# Antibody variants against a Sulfolobaceae nucleotidyltransferase domain protein

The target was a polymerase beta nucleotidyltransferase domain-containing protein from Sulfolobaceae.

Target sequence: MEISFFNELAEKLRPIFGKVAIILHGSRIKGNYYPASDLDVLIITEKCFGRKGLEIPYSFGEELNGIKLDYQVVCYENKDYWIVRNVLSSPNVILVDDFNEFKNKLVVQK

Starting antibody Fv, numbered sequentially along each chain: VH: QVQLVQSGAEVKKPGASVKVSCKAFGYTFTSYAIHWVRQAPGQGLEWVGWIYPSSGRTNYAQKFQGRVTMTRDTSISTAYMELSRLRSDDTAVYYCARYNRLLDAFDIWGQGTMVTVSS VL: DIQMTQSPSSVSASVGDRVTIACRASESVYGLLNWYQQRPGKAPQLLIYAASTLYSGVPSRFSGSGSGTDFTLTINSLQPEDFATYYCQQSLLLPFTFGGGTKLEIK

Backbone model:
């Protein structure tokens, strides 16, 4: 798991979006994935931006170690949307949590 | 030392293709995206696209879509850019550059490859 | 695409002068603005990233400032090696785009 990549992404996003949270989810975290499966990345942002909310993470990086990244961006005021609730109620890894609300330790490497 | 070394100058006729190479030294080639940027004589810098050497995934600027192909050979740490159906306004110096995500900037540039397209 | 506009397009100055170069983005790029120096016949070299942070080995006479849409590169006490063309570049969104350049010439 490339923790430094997501910390670097958070550093890029904070001046733009304010507080951020970065959460890995989907088949790769559940363990039911194919080798070609994307790594699903949920980003929760303090500020809401339209098109830029998705394009900026993709401009930072579309892959990690040959694995395609599939970003979703949801602003904090919409954190109760079904998409976010589904991620948080399923197996996930919380890598960044500036809101102190979604906290988890990085357990994937240990 | 960290560097990118590009292939030599090319002279082409309109309608031909050109393939420029960019060999990486002194760093892990597969850890950084390689971007291609061109500069027409006396003009500014224009982004052409990038390649991720680890996977071979690419992204091209819209104006080059369909005419540019970026590839790499990880066994010799080399990236390639091929531009087809050349026209006179493709005359430029073509640079490869390493993108450093910590800086959000191009920290290492190749020396440039002049491509001249003349009838 | 984010358009980057530099001014002036050229400037004449003497060794020891202070020079200021402006860069304007068509929309906010926040602090994601880089400066490159290109000497004649050479590739660009990174000078400043994140609007104001000097790249390793760049002399302290160079400084960058600004955020959002308006940015400035300042060179204090010009040296002979500083006569070059300078480019700003935004790194917020693909395609990454460059200013038109500012050519700094010896008076």
């Amino acid at each position: 798991m490339e923790i430094s990549f997501f910390n670097e992404l958070a550093e890029k996003l904070r001046p733009i979006f304010g507080k951020v949270a970065i959460i890995l989810h989907g088949s790769r975290i559940k363990g039911n994935y194919y080798p070609a499966s994307d790594l699903d990345v949920l980003i929760i942002t303090e500020k809401c931006f339209g098109r830029k909310g998705l394009e900026i993470p993709y401009s930072f990086g579309e892959e990690l170690n040959g694995i395609k990244l599939d970003y979703q961006v949801v602003c904090y005021e919409n954190k109760d949307y079904w998409i976010v609730r589904n991620v948080l109620s399923s197996p996930n890894v919380i890598l960044v949590d500036d809101f102190n609300e979604f906290k988890n330790k990085l357990v994937v490497q240990k | 030392q960290v560097q990118l070394v590009q292939s030599g100058a090319e002279v082409k006729k309109p309608g031909a293709s050109v393939k420029v190479s960019c060999k990486a030294f002194g760093y892990t080639f597969t850890s950084y995206a390689i971007h291609w940027v061109r500069q027409a004589p006396g003009q500014g810098l224009e982004w052409v696209g990038w390649i991720y050497p680890s996977s071979g995934r690419t992204n091209y600027a819209q104006k080059f879509q369909g005419r540019v192909t970026m590839t790499r050979d990880t066994s010799i740490s080399t990236a390639y850019m091929e531009l087809s159906r050349l026209r006179s306004d493709d005359t430029a110096v073509y640079y490869c550059a390493r993108y450093n995500r910590l800086l959000d900037a191009f920290d290492i540039w190749g020396q440039g490859t002049m491509v001249t397209v003349s009838s | 695409d984010i358009q980057m506009t530099q001014s002036p397009s050229s400037v004449s100055a003497s060794v020891g002068d202070r020079v200021t170069i402006a860069c304007r983005a068509s929309e906010s790029v926040y602090g994601l603005l880089n400066w490159y120096q290109q000497r004649p016949g050479k590739a660009p070299q990174l000078l400043i990233y994140a609007a104001s942070t000097l790249y390793s080995g760049v002399p302290s006479r160079f400084s960058g400032s600004g955020s959002g849409t308006d940015f400035t590169l300042t060179i204090n006490s010009l040296q002979p090696e500083d006569f070059a063309t300078y480019y700003c570049q935004q790194s917020l969104l693909l395609p990454f785009t460059f200013g038109g350049g500012t050519k700094l010439e010896i008076k």

The structures here were modeled, so every effect on binding is a prediction rather than a measurement.

## CDR-H3 and CDR-L1

The first variant combined heavy-chain R101S and L102R, and ranked far lower than the start. In CDR-H3, R101 had rested against target F5 and F60, and L102 against target E8. Serine is too short to cover aromatic rings as arginine can, which may have mattered, but the variant could not be placed reliably on the target.

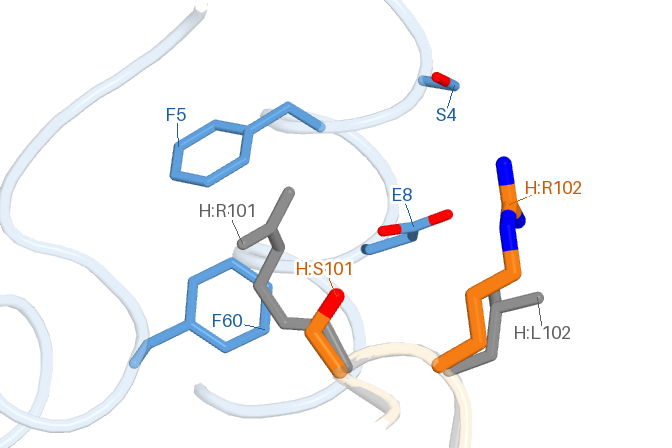
Heavy-chain R101S and L102R, overlaid on the earlier pose near target F5, E8 and F60, with old side chains gray, new ones orange and target residues blue. Dashes in these pictures mark polar contacts in a single prediction; a bond that most other predictions lack is treated as absent in the text.

Heavy-chain L102I with light-chain Y30A gave a large predicted loss. The first mutation reshaped the side chain beside target E8, while the second removed the CDR-L1 ring that had covered target I16. Losing the ring was the more drastic chemical change, though no dependable pose emerged and neither mutation was tested alone.

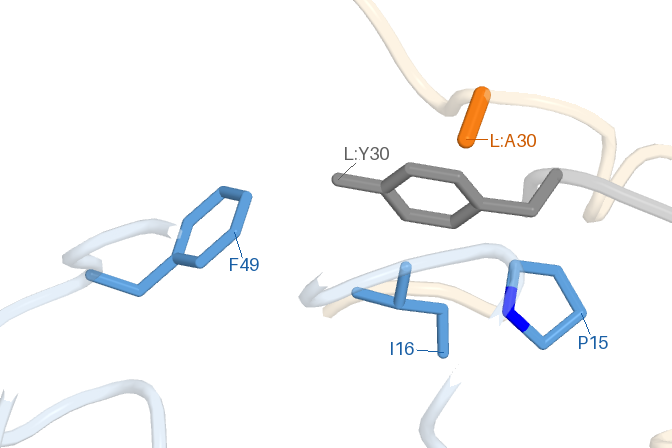
Light-chain Y30A beside target P15, I16 and F49.

Heavy-chain L102R with light-chain L32F was predicted to improve binding. R102 kept the leucine's contact with target E8 and added a salt bridge, pairing an acid with a positive charge. In CDR-L1, L32 had touched target K12, and the larger phenylalanine also reached target I16. Either could have helped, and both were carried forward in the working design. The result also suggested that R102 alone had not sunk the first variant.

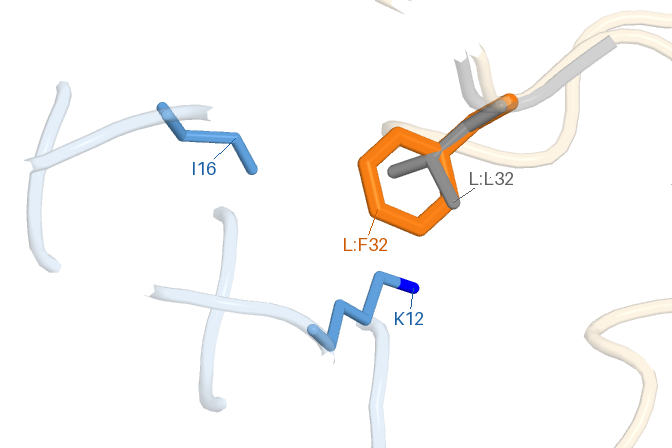
Light-chain L32F beside target K12 and I16.

## CDR-L3 and the CDR-H2 edge

Light-chain L93I and L94K, neighbors in CDR-L3, together outperformed the working design in silico. I93 retained the packing against target E55 and I56 and extended it to K52. K94, like the leucine before it, lay against target S59 and hydrogen-bonded to it through the backbone. Elsewhere, light-chain F96 met target S59, and heavy-chain R102 lost its packing against E8 but kept the salt bridge. A closer fit along the target helix may explain the result, and both mutations joined the working design.

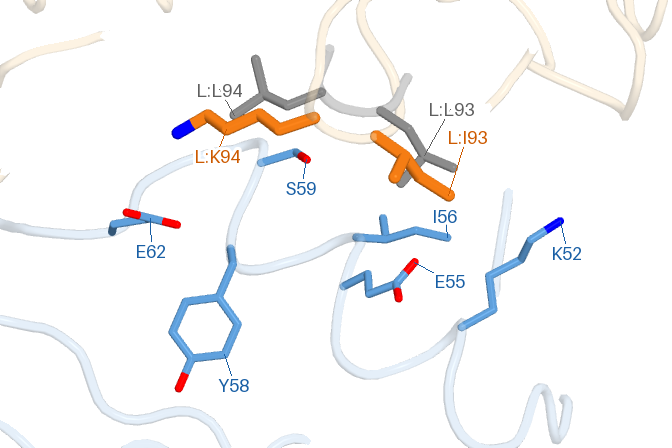
Light-chain L93I and L94K along target K52, E55, I56 and S59.

The variant carrying heavy-chain R57Y and light-chain E27L was predicted to bind more weakly. R57 in CDR-H2 had formed a salt bridge with target E63, and E27 in CDR-L1 another with target K52. Their uncharged replacements offered only packing, against target K68 and K52 respectively. Light-chain K94 found a salt bridge to target E62, but this apparently did not offset the lost charge pairs and some lost CDR-L3 packing.

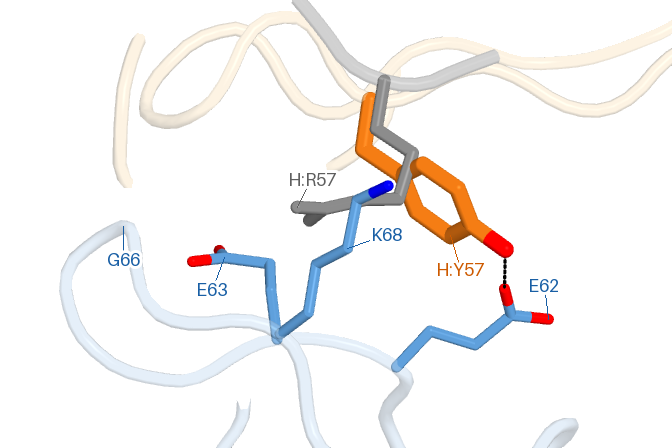
Heavy-chain R57Y near target E62, E63 and K68.

Pairing heavy-chain R57D with light-chain L92W produced a large predicted loss. With no trustworthy pose, the explanation rests on the old contacts. Aspartate would put a negative charge where arginine had paired with target E63, and tryptophan might crowd the space that L92 had filled against target I16 and I56.

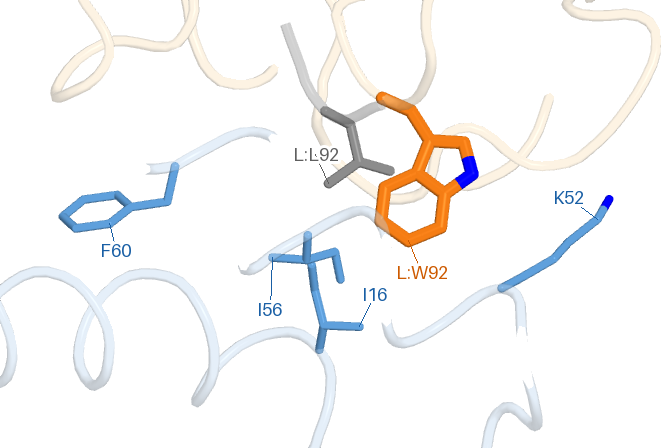
Light-chain L92W among target I16, K52, I56 and F60.

Heavy-chain Y52N and light-chain K94Q ranked far lower than the working design. Y52 had lain across target E62 and E63 and hydrogen-bonded to the E62 backbone. The smaller asparagine touched and hydrogen-bonded to E63 but let go of E62. Q94 kept the lysine's contacts with target S59. The visible loss was thus at the tyrosine, although removing a positive charge near this acidic loop could also have contributed.

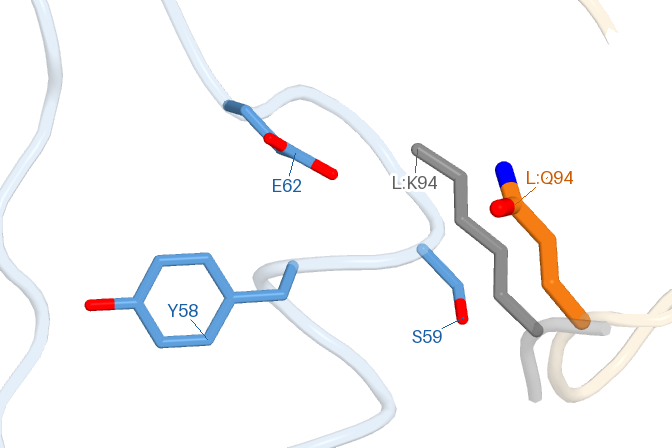
Light-chain K94Q beside target Y58, S59 and E62.

## Around the target's isoleucines and acidic loop

Light-chain Y30K and L92R were predicted to impair binding severely. Both original residues had contacted target I16, and L92 had also reached I56. The new complex was too uncertain to read, but charged side chains are plausibly poor partners for isoleucines, which offer nothing to replace the water a buried charge gives up.

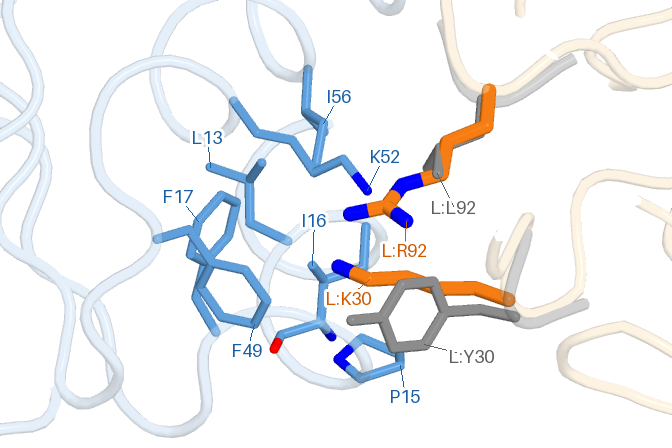
Light-chain Y30K and L92R, overlaid on the earlier pose near target P15, I16, F49 and I56.

Next came heavy-chain S54N with light-chain K94P, which underperformed by a wide margin in silico. S54 had hydrogen-bonded to target E63, and the K94 backbone to target S59. Asparagine may not fit where serine did, while proline lacks a backbone NH and could distort CDR-L3. No reliable pose was available to check either idea.

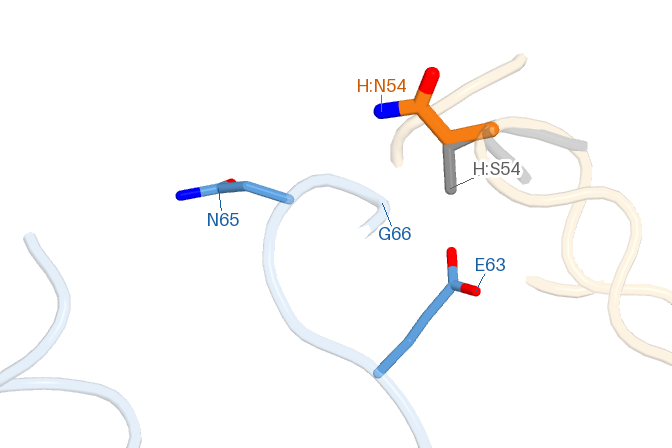
Heavy-chain S54N, overlaid on the earlier pose near target E63, N65 and G66.

With light-chain I93L and F96Y, the antibody ranked lower. L93 still touched target E55 and I56 but no longer K52, and Y96 traded packing against target S59 for a hydrogen bond to its backbone. Further hydrogen bonds linked heavy-chain R57 to target G66 and light-chain L92 to target K12, while heavy-chain W50 came away from target E62. The added polar contacts seemingly did not repay the lost packing.

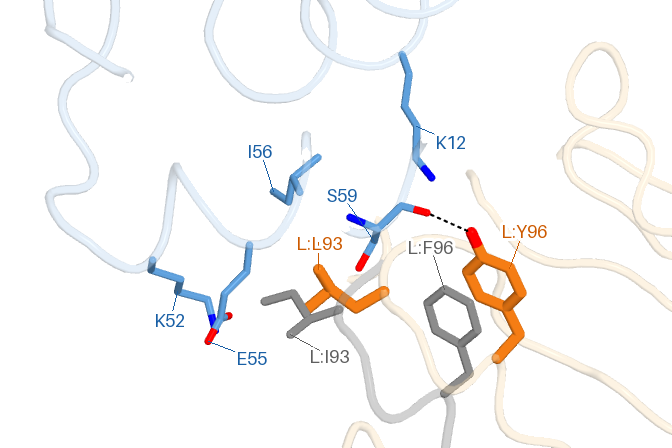
Light-chain I93L and F96Y near target K52, E55, I56 and S59.

Heavy-chain R57Q plus light-chain L92I brought a predicted loss. Glutamine gave up the salt bridge to target E63 and only grazed K68. I92 preserved the contacts with target I16 and I56 and added a backbone hydrogen bond to S59. The missing arginine looked the likelier cause, in line with the other replacements at that position, though it was never changed alone.

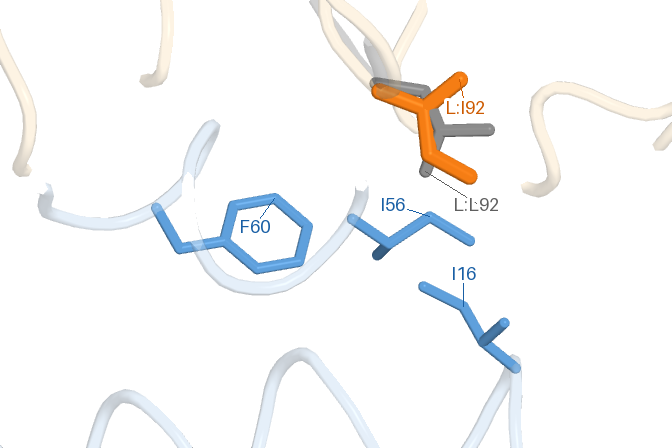
Light-chain L92I beside target I16, I56 and F60.

A variant with heavy-chain S55V and light-chain L92V was predicted to bind far more weakly. V55 stayed against target G66 but had no hydroxyl to continue the serine's hydrogen bond to E63. V92, a carbon shorter than leucine, only brushed target I16, I56 and their neighbors. Valine appeared too nonpolar for one site and too small for the other.

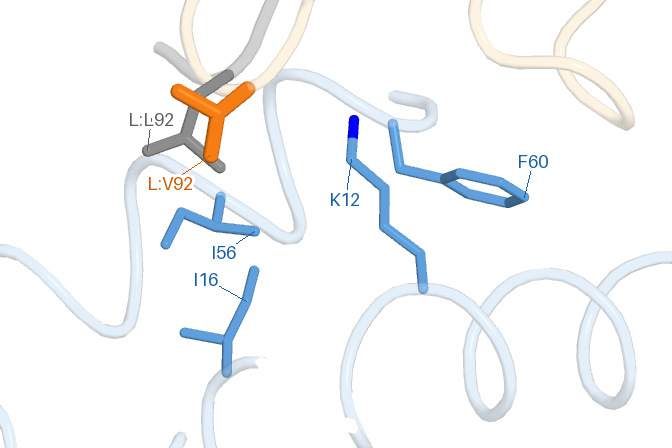
Light-chain L92V among target K12, I16, I56 and F60.

## Target K12, S59 and their surroundings

Heavy-chain D104W and light-chain F32Y underperformed in silico. In CDR-H3, tryptophan replaced the salt bridge to target K12 with packing against K12, S59 and F60 and a hydrogen bond to the S59 backbone. Y32 kept the phenylalanine's contacts and hydrogen-bonded to the K12 backbone. Heavy-chain Y99 and R102 also gained contacts, while light-chain K94 left S59. Despite these additions, target K12 had lost its opposite charge, which may have been worth more.

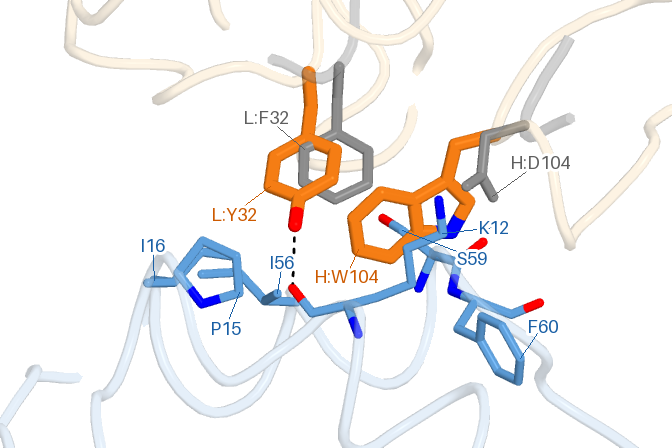
Heavy-chain D104W and light-chain F32Y near target K12, I16, S59 and F60.

Light-chain I93L with K94Y ranked about the same, and the working design stayed as it was. This time leucine matched the isoleucine's contacts with target K52, E55 and I56. Y94 lay against target S59 without the backbone hydrogen bond, and heavy-chain R101 gained one to the backbone of target E63. Neither the lysine nor its bond to S59 seemed indispensable.

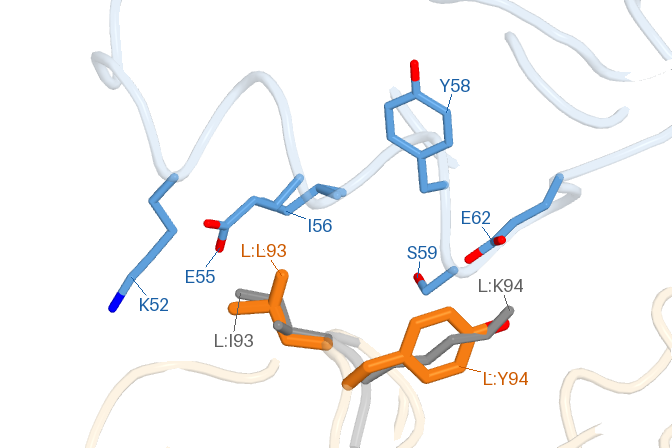
Light-chain I93L and K94Y along target K52, E55, I56 and S59.

Light-chain F32L and I93L, both returns to the starting residue, left predicted binding essentially unchanged and were not adopted. L32 touched target F60 instead of K12 and I16, while L93 kept the existing contacts. Heavy-chain D104 also met F60, and light-chain K94 exchanged its S59 contacts for a salt bridge to target E62. This hinted that heavy-chain R102 and light-chain K94 could sustain the earlier predicted gains without their original partners.

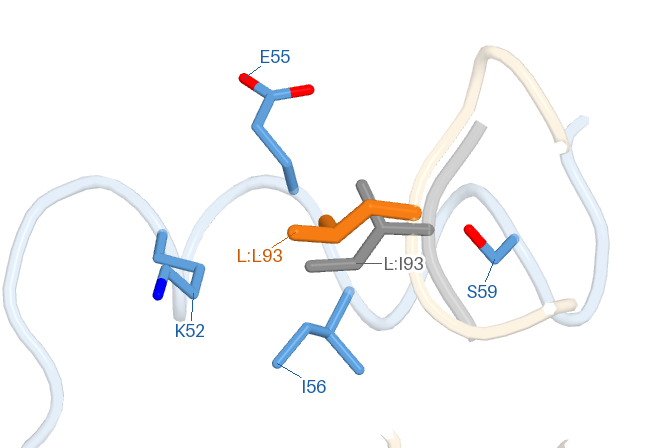
Light-chain I93L beside target K52, E55, I56 and S59.

Combining heavy-chain S55F and R102N led to a large predicted loss. F55 rested against target N65 and G66 but could not hydrogen-bond to E63. The short, neutral N102 scarcely reached target E8, ending that salt bridge, and light-chain I93 slipped off target K52. Each mutation deprived a target glutamate of a polar partner, so both may have contributed.

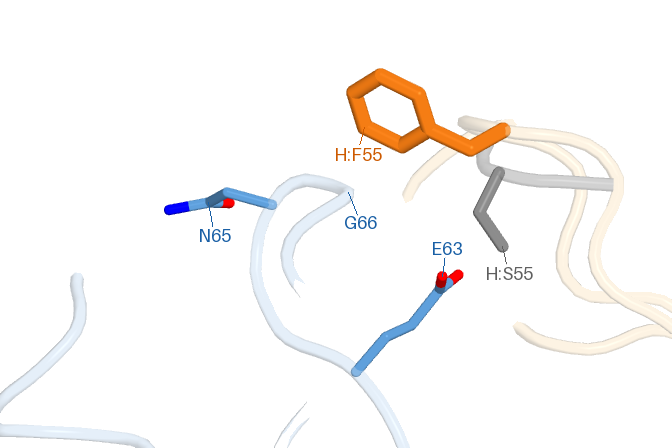
Heavy-chain S55F near target E63, N65 and G66.

Light-chain Y30L and F96D ranked far lower. Their aromatic rings had contacted target I16 and S59 respectively, and the variant yielded no credible pose. Leucine may have covered I16 less well than tyrosine, and aspartate may have brought an unpaired charge into the interface.

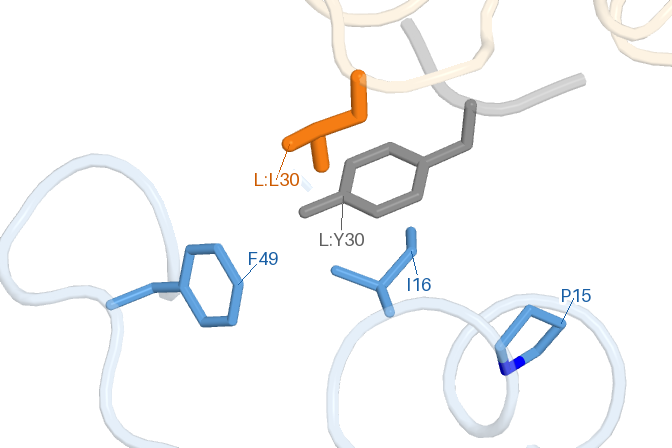
Light-chain Y30L beside target P15, I16 and F49.

## The whole interface

The best design overall was the fourth variant, carrying heavy-chain L102R and light-chain L32F, L93I and L94K. It ranked far higher than the start, and its interface was modeled with moderate confidence.

Final sequence: VH: QVQLVQSGAEVKKPGASVKVSCKAFGYTFTSYAIHWVRQAPGQGLEWVGWIYPSSGRTNYAQKFQGRVTMTRDTSISTAYMELSRLRSDDTAVYYCARYNRRLDAFDIWGQGTMVTVSS VL: DIQMTQSPSSVSASVGDRVTIACRASESVYGFLNWYQQRPGKAPQLLIYAASTLYSGVPSRFSGSGSGTDFTLTINSLQPEDFATYYCQQSLIKPFTFGGGTKLEIK

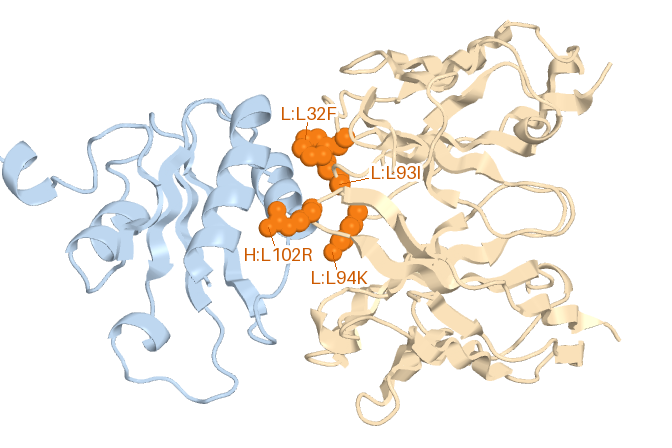
The final complex, with the target pale blue, the antibody pale orange and side chains that differ from the start as orange spheres.

Because the mutations came in pairs, preferences at single positions remain inferences. The predictions favored matched charges: heavy-chain R102 opposite target E8, heavy-chain D104 opposite K12, heavy-chain R57 opposite E63 and light-chain E27 opposite K52. Around the target's acidic E62–E63 loop, they favored small hydrogen-bond donors at heavy-chain S54 and S55, alongside the ring of Y52.

On the nonpolar surfaces, the predictions favored an aromatic light-chain Y30 against target I16, leucine at light-chain position 92 against I16 and I56, and the long heavy-chain R101 across F5 and F60. Light-chain position 96, beside target S59, fared best as phenylalanine. There was more latitude at light-chain positions 32 (phenylalanine or leucine), 93 (isoleucine or leucine) and 94 (lysine or tyrosine).

The predictions argued against breaking the charge pairs, even in exchange for more packing, and against enlarging the CDR-H2 serines or putting proline at light-chain position 94. They also disfavored shrinking, charging or overfilling the side chains that faced the target's isoleucines.